User: The target is a WYL domain-containing protein from an unclassified Streptomyces, possibly just one domain: MIRTLRTARRSLRAALAAGRHMVSAAISAHHRLLVRLLAAADTGAVVRIRYQDQHGTVSVRDISPHTLRPTNAGDITVRAFDWRDGEDTTFRTDRIQLAA
The starting antibody Fv is: VH: QVQLQESGPGLVKPSETLSLTCSISGVSISGYVWSWIRQSPGKGLEWIGYILNVEFIYYNPSLKSRLTISVDTSKNQFSLKITSVTAADTAVYYCASAPPRRGVALEYWGQGTPVTVSS VL: EIVLTQSPATLSVSPGGRASLSCRASQSMSKELSWYQQKPGQAPRLVIYGVSKLATDISPRFSGSRSGTDFNLTISRMQSGDFAVYFCQQAYDYIVTFGQGTKLEIK

In silico complex, binder last:
Amino acid sequence: MIRTLRTARRSLRAALAAGRHMVSAAISAHHRLLVRLLAAADTGAVVRIRYQDQHGTVSVRDISPHTLRPTNAGDITVRAFDWRDGEDTTFRTDRIQLAA
Amino acid sequence: QVQLQESGPGLVKPSETLSLTCSISGVSISGYVWSWIRQSPGKGLEWIGYILNVEFIYYNPSLKSRLTISVDTSKNQFSLKITSVTAADTAVYYCASAPPRRGVALEYWGQGTPVTVSS
Amino acid sequence: EIVLTQSPATLSVSPGGRASLSCRASQSMSKELSWYQQKPGQAPRLVIYGVSKLATDISPRFSGSRSGTDFNLTISRMQSGDFAVYFCQQAYDYIVTFGQGTKLEIK
């Protein structure tokens, strides 16, 4: 019984640690994205992104960021020129991944 | 003020490689479109390909298998290679550019350089 | 690929007159439609971008418009420098195509 309880506690701690690592990695990735987008807005550079829309459809776009703004819900959006569509578009940064 | 100048051989033998260079002055390459366009005698304009922001390259799908477009930021130049040329590649070749955040609206053009493919 | 069909092939207009040039896209596309003027022995010159925006140093006698997949370039009060070949161009989805051109000549 004591070995079984110790094994269960180790498994729980391992799962919690894995969860914290995944959250930390996601925060770090989002932070790197925001830094990259801010730098591009300042320099006029182009960033290649993978964007998932509200319907789950994924597309690759090259964008030239203008500005980043928070929403009231705590999300961050980026206003950018979208080279695919030839128009300024607002993207939710939580739906962006950097692409090669 | 952005200025573009094409350079390269005016005569290329069939089956060989056409190679052109565009020299850029007046701006940094970042954020701009850098494009190759050609115009055949008696025909309209044909897009070859462009570089967006030094690293993102897009090619005309009908030519893609024979094309290489590259950039040399240290020399402020970009180049075109077309392999296995035929008489159909005889044209005036232009380099052209679009400023940042305006789309592919080619505001700046070189003078054009005629290239003939002939034995 | 989006095919741009220009009409007419040739348009004759008297000086001081008004020209209307047509460019039709084969399918729906973005607002990324540009017009170029080309005179003999010269590179093309951008006159309109984004359907209706004037390029640098272009006279407001030039205007562009859109109805669905049909695009028009209008030149009012034609001057001698306006007689040239005109091309439309689109760039939707990273692919660039040009129309075949309309020659605008003096009547």
Where does it sit?

Reply: Its loops meet target strand residues Arg48, Asp62, Ser64, His66 and Phe81, with Ala41, Val46 and the Trp83 to Gly86 stretch nearby. These structures are models, so every binding effect is a prediction rather than a measurement. Numbering is sequential along each chain; antibody residues are marked heavy or light, and unmarked ones are the target's.

User: In CDR-L3, light Asp93 pairs backbones with Arg84, while light Tyr94 touches Trp83 and hydrogen-bonds to the Asp62 and Arg84 backbones. Do light p.Asp93Thr and p.Tyr94Trp favour predicted binding?

Reply: They strongly disfavour it, and no reliable pose emerges. Tryptophan may be too bulky here, though either replacement could be responsible.

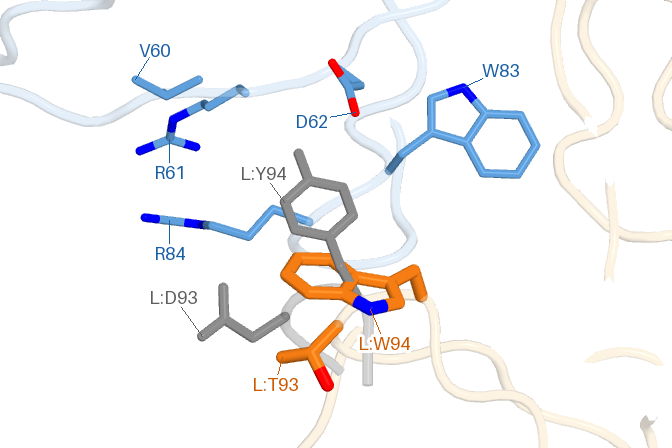
Light p.Tyr94Trp and p.Asp93Thr near Asp62, Trp83 and Arg84, with old side chains gray, new ones orange and target residues blue. These views use one predicted model apiece and draw its polar contacts as dashes; some don't hold up in repeat predictions, and the text doesn't count them.

User: In CDR-H2, heavy Glu55 grazes Arg36, and heavy Phe56 rests on Val46, Arg48 and Asp62. Do heavy p.Glu55Asp and p.Phe56Gln reduce predicted affinity?

Reply: Yes, they reduce it. Heavy Asp55 has no lasting contact, and heavy Gln56 hydrogen-bonds only to Arg48, perhaps too little to repay the lost packing.

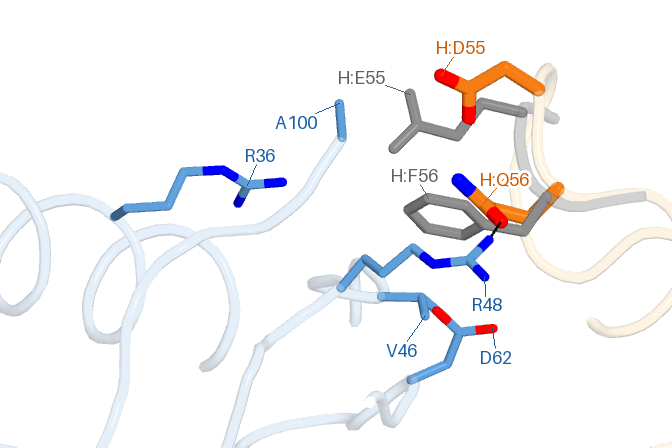
Heavy p.Phe56Gln and p.Glu55Asp with Arg36, Val46, Arg48 and Asp62.

User: Heavy Leu52 contacts Val46, Asp62 and Trp83; light Glu32, in CDR-L1, contacts Gly86. Should I prioritize heavy p.Leu52Ile with light p.Glu32Tyr?

Reply: No particular reason; predicted binding is about level, so the starting design stays. Light Tyr32 hydrogen-bonds to Trp83's backbone and covers Arg84 to Gly86, but heavy Ile52 loses Asp62 and heavy Asn53 loses Val46. Gains and losses may cancel.

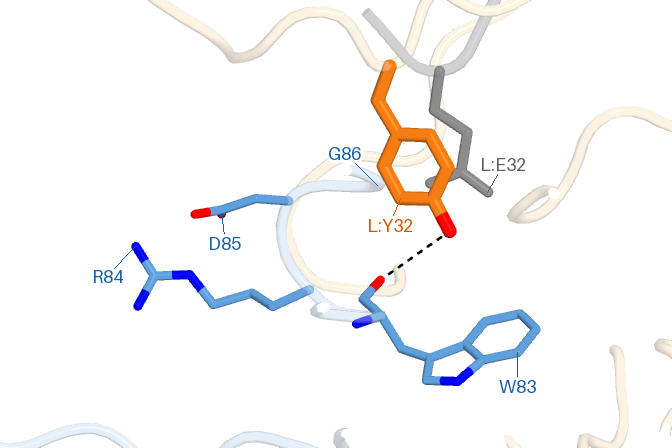
Light p.Glu32Tyr beside Trp83, Arg84, Asp85 and Gly86.

User: Light Tyr92 leans on Asp85, and light Tyr94 on Asp62, Trp83 and Arg84. Assess whether light p.Tyr92Pro with p.Tyr94Trp damages modelled binding.

Reply: It does, severely, leaving no dependable pose. Proline may distort the loop, and both candidates carrying this tryptophan fare badly.

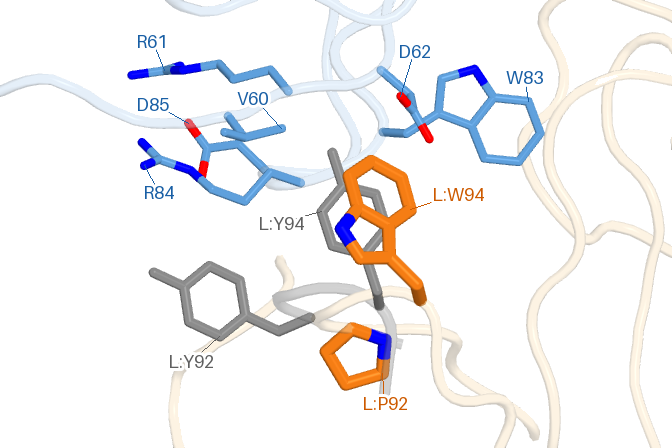
Light p.Tyr94Trp and p.Tyr92Pro near Asp62, Trp83, Arg84 and Asp85.

User: In CDR-H3, heavy Pro100 brushes Trp83, while heavy Arg101 hydrogen-bonds to the Ala41 and Pro65 backbones and touches Ser64, His66 and Phe81. Heavy Phe56 covers Val46, Arg48 and Asp62. Up, down or flat: predicted binding after heavy p.Phe56Asn, p.Pro100Val and p.Arg101Lys?

Reply: Up, making this the best design so far. Heavy Asn56 hydrogen-bonds to Arg48 and Asp62, and heavy Lys101 keeps the Ala41 bond and His66 contact. Heavy Val100 nestles against Gly44, Val46, Ser64 and Trp83, with a backbone hydrogen bond to Ser64, plausibly using the amide hydrogen proline lacks. Elsewhere, heavy Tyr50 reaches Trp83 and light Lys31 hydrogen-bonds to Glu87. The three replacements can't be credited separately.

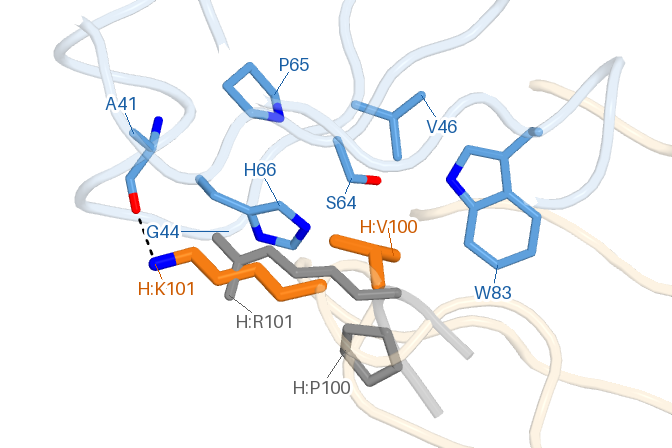
Heavy p.Arg101Lys and p.Pro100Val among Ala41, Val46, Ser64, His66 and Trp83.

User: Heavy Asn56 now bonds to Arg48 and Asp62, heavy Lys101 to Ala41, and light Asp93 to Arg84. Comment on whether heavy p.Asn56Phe and p.Lys101Arg with light p.Asp93Gly favour predicted binding.

Reply: They disfavour it. Light Gly93 keeps the backbone pairing and heavy Phe56 regains its packing, but heavy Arg101 only touches His66, and heavy Val100 loses its Ser64 bond. The missing hydrogen bonds probably matter.

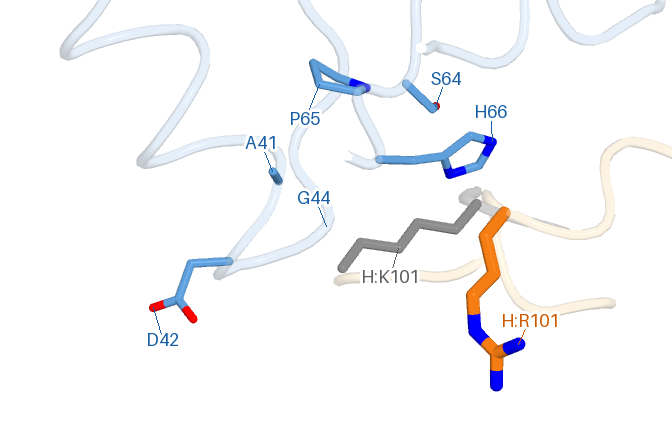
Heavy p.Lys101Arg near Ala41, Ser64, Pro65 and His66.

User: Heavy Asn53 touches Val46, and heavy Tyr58 hydrogen-bonds to Arg48 and Asp62. Do heavy p.Asn53Phe and p.Tyr58Glu reduce computed affinity?

Reply: Yes, it drops. Heavy Phe53 still just touches Val46, heavy Glu58 makes no stable contact, and light Lys31 loses its Glu87 bond. Another negative charge near Asp62 may be unwelcome.

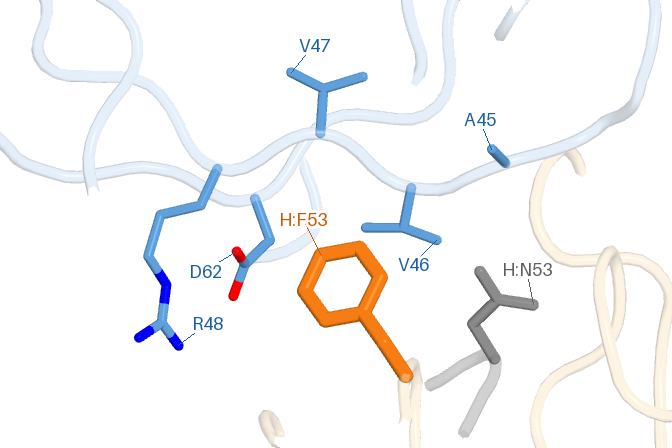
Heavy p.Asn53Phe beside Val46, Arg48 and Asp62.

User: Heavy Asn56 and heavy Tyr58 both bond to Arg48 and Asp62; heavy Gly103 skims Phe81 and Trp83. Should I prioritize heavy p.Asn56Val, p.Tyr58Asn and p.Gly103Ala?

Reply: No; predicted binding falls steeply, without a credible pose. Valine's side chain can't hydrogen-bond, and alanine may crowd or stiffen CDR-H3, but the cause is unresolved.

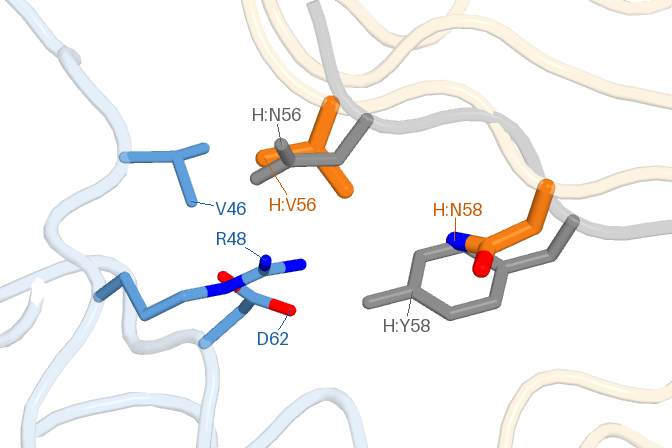
Heavy p.Asn56Val and p.Tyr58Asn near Val46, Arg48 and Asp62.

User: Heavy Lys101 hydrogen-bonds to Ala41's backbone and lies against His66. Assess whether heavy p.Lys101Leu damages predicted binding.

Reply: It does, badly. Heavy Leu101 touches Ser64 and His66 but loses Ala41. Since this replacement comes alone, it suggests the position needs a long, positive side chain that donates a hydrogen bond.

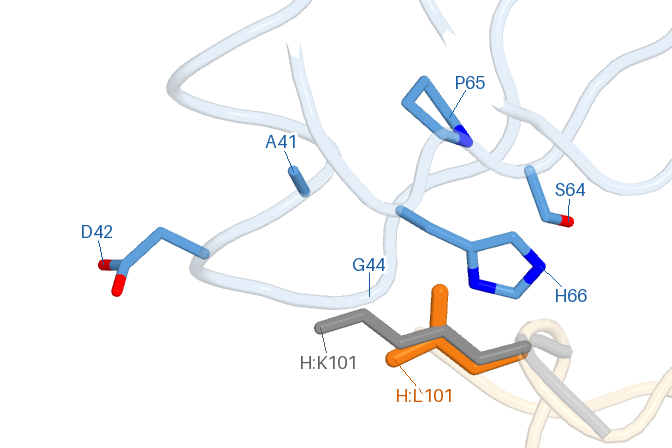
Heavy p.Lys101Leu with Ala41, Ser64 and His66.

User: Heavy Leu52 sits against Val46, Asp62 and Trp83. Up, down or flat: modelled binding after heavy p.Leu52Trp?

Reply: Far down, with no trustworthy pose. The space apparently fits leucine or isoleucine but not a large double ring.

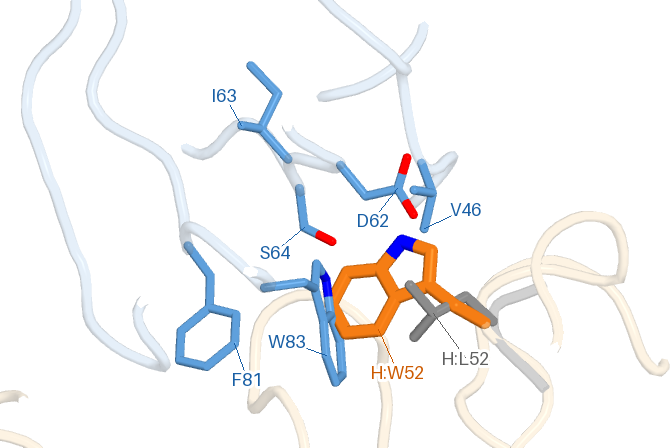
Heavy p.Leu52Trp, laid onto the earlier design's pose, near Val46, Asp62 and Trp83.

User: Light Ser30 only grazes Asp85, Gly86 and Glu87. Does light p.Ser30Asn favour or disfavour predicted binding?

Reply: It disfavours it. Yet light Asn30 packs against all three and hydrogen-bonds to the Asp85 and Gly86 backbones, so the contacts don't explain the decline.

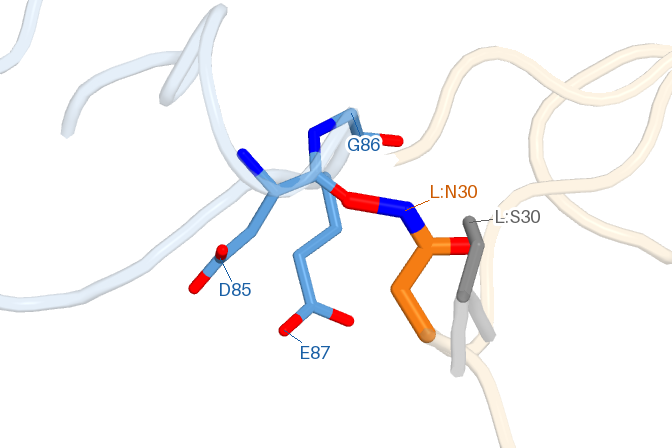
Light p.Ser30Asn beside Asp85, Gly86 and Glu87.

User: Light Tyr92 rests on Asp85, and light Asp93 pairs backbones with Arg84. Do light p.Tyr92Asn and p.Asp93Ser reduce expected affinity?

Reply: Yes, greatly, and the pose becomes uncertain. The shorter asparagine may lose the Asp85 contact, or the pair may reshape CDR-L3.

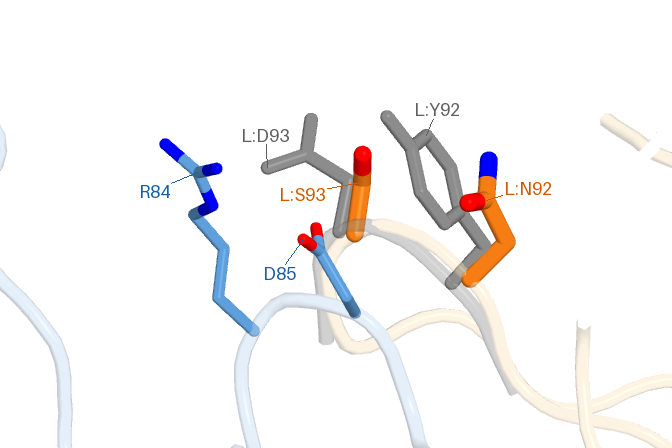
Light p.Tyr92Asn and p.Asp93Ser near Arg84 and Asp85.

User: Light Ala91, in CDR-L3, scarcely reaches Asp85 and Gly86. Should I prioritize light p.Ala91Leu?

Reply: Yes; predicted binding rises, and this becomes the best design so far. Light Leu91 meets Phe81, Trp83 and Gly86, and light Tyr94 regains packing against Asp62. The longer hydrophobic side chain probably fills a gap beside the target's two aromatic rings.

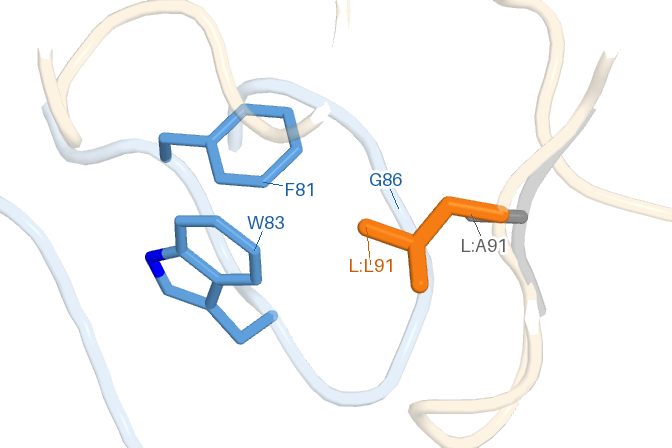
Light p.Ala91Leu with Phe81, Trp83 and Gly86.

User: Heavy Leu52 still contacts Val46, Asp62 and Trp83, and heavy Gly103 brushes Phe81 and Trp83. Assess whether heavy p.Leu52Trp with p.Gly103Ser damages computed binding.

Reply: It does, severely, with no convincing pose. The tryptophan does likewise alone, so the serine's effect is unknown.

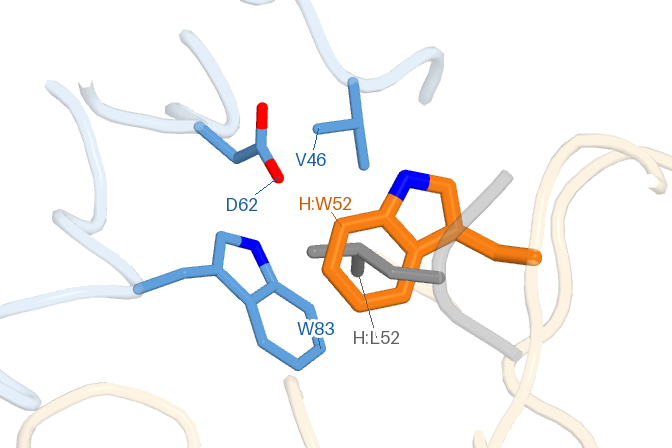
Heavy p.Leu52Trp near Val46, Asp62 and Trp83.

User: Light Leu91 touches Phe81, Trp83 and Gly86; light Tyr92 touches Asp85; light Tyr94 touches Asp62, Trp83 and Arg84. Up, down or flat: predicted binding after light p.Leu91Pro, p.Tyr92Ile and p.Tyr94Arg?

Reply: Sharply down, and no pose can be trusted. Proline may bend the loop, while arginine could repel Arg84; their shares are unclear.

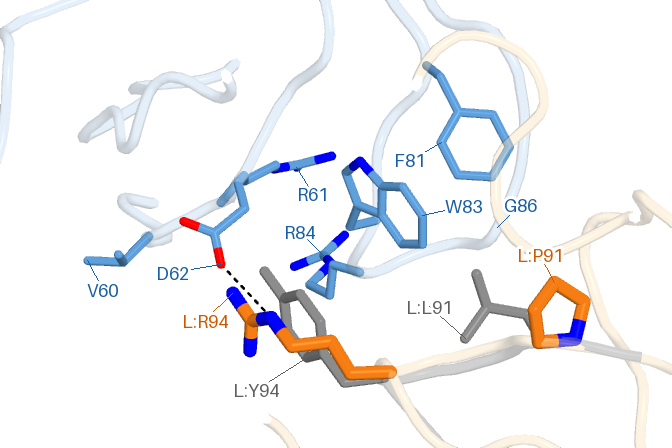
Light p.Tyr94Arg and p.Leu91Pro among Asp62, Phe81, Trp83 and Arg84.

User: Heavy Tyr58 hydrogen-bonds to Arg48 and Asp62; light Val51, in CDR-L2, has no regular target contact. Do heavy p.Tyr58Asn and light p.Val51Ala favour modelled binding?

Reply: They favour it, and both join the best design so far. Neither new residue holds a contact, and heavy Leu52 loses Asp62, while light Glu32 gains a hydrogen bond to Asp88's backbone. The contacts don't clearly explain the gain, but the tyrosine's bonds appear dispensable.

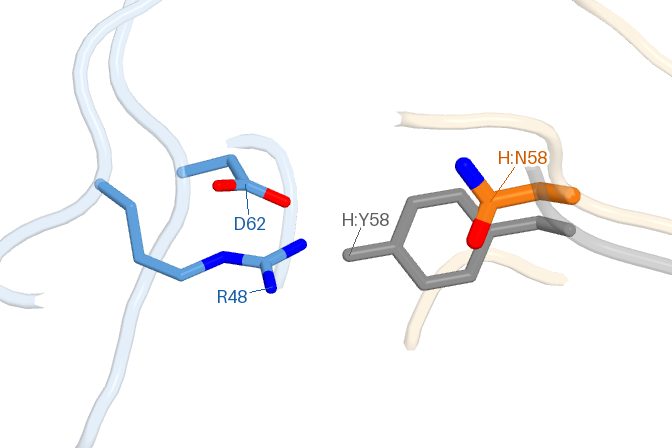
Heavy p.Tyr58Asn near Arg48 and Asp62.

User: Heavy Asn56 now hydrogen-bonds to Asp62, and light Ser30 to Gly86's backbone. Do heavy p.Asn56Arg and light p.Ser30Asn reduce predicted affinity?

Reply: Yes, they lower it. Heavy Arg56 forms a salt bridge with Asp62 but sits close to the positive Arg48. Light Asn30 bonds to the Asp85 and Gly86 backbones, while light Lys31 loses its Glu87 bond. Repulsion may contribute, though the asparagine also fares worse alone.

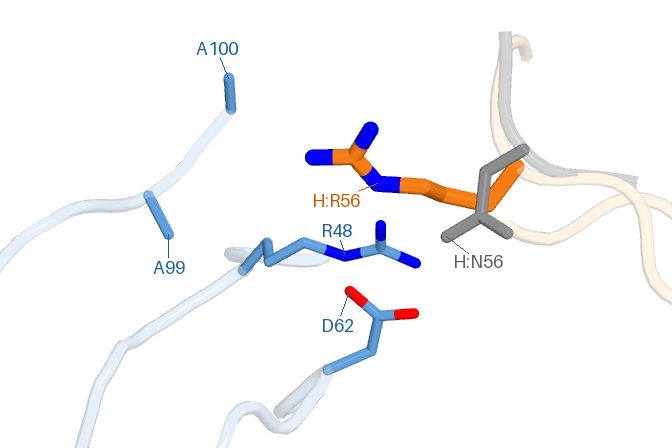
Heavy p.Asn56Arg beside Arg48 and Asp62.

User: Light Tyr92 lies against Asp85, and light Ile95 makes no consistent target contact. Should I prioritize light p.Tyr92Lys with p.Ile95Thr?

Reply: No particular reason; predicted binding is essentially unchanged, so neither is kept. Light Lys92 keeps the packing and adds a salt bridge with Asp85, while light Thr95 stays out of contact. The bridge may merely compensate for the lost ring.

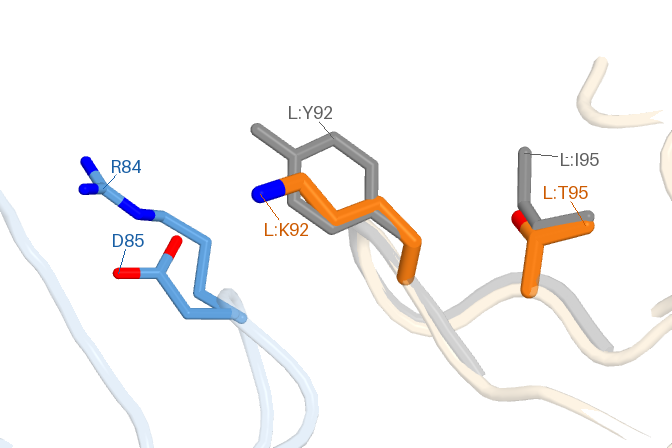
Light p.Tyr92Lys and p.Ile95Thr near Arg84 and Asp85.

User: Which design is best overall, and what does this target want?

Reply: The best carries heavy p.Phe56Asn, p.Tyr58Asn, p.Pro100Val and p.Arg101Lys with light p.Val51Ala and p.Ala91Leu. It is predicted to bind far better than the start, with a confidently modelled interface: VH: QVQLQESGPGLVKPSETLSLTCSISGVSISGYVWSWIRQSPGKGLEWIGYILNVENINYNPSLKSRLTISVDTSKNQFSLKITSVTAADTAVYYCASAPVKRGVALEYWGQGTPVTVSS VL: EIVLTQSPATLSVSPGGRASLSCRASQSMSKELSWYQQKPGQAPRLVIYGASKLATDISPRFSGSRSGTDFNLTISRMQSGDFAVYFCQQLYDYIVTFGQGTKLEIK

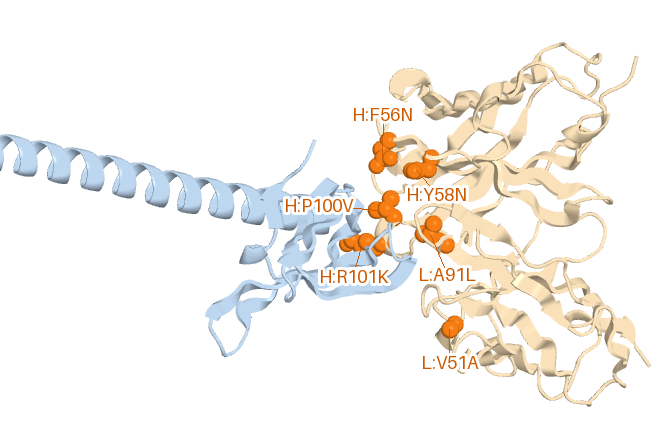
The final complex, with the target pale blue, the binder pale orange and side chains that differ from the start as orange spheres.

The predictions favour a close hydrophobic fit around Trp83, supplied by heavy Val33, Tyr50, Leu52, Val100 and Val104 and light Leu91 and Tyr94. Medium-sized aliphatic side chains suit heavy 52, heavy 100 and light 91, the last being the only improvement isolated to one replacement.

Around that core, they favour hydrogen bonds: lysine at heavy 101 to Ala41's backbone, the heavy Val100 backbone to Ser64, a small neutral amide at heavy 56 to Asp62, and the light Asp93 backbone to Arg84. Light 92 appears to accept tyrosine or lysine against Asp85, and heavy 58 needs no direct contact.

They disfavour tryptophan at heavy 52, leucine at heavy 101 and asparagine at light 30, each tested alone. Replacing light Tyr94 or heavy Gly103, or putting proline at light 91 or 92, also looks risky, although that evidence comes only from combined replacements.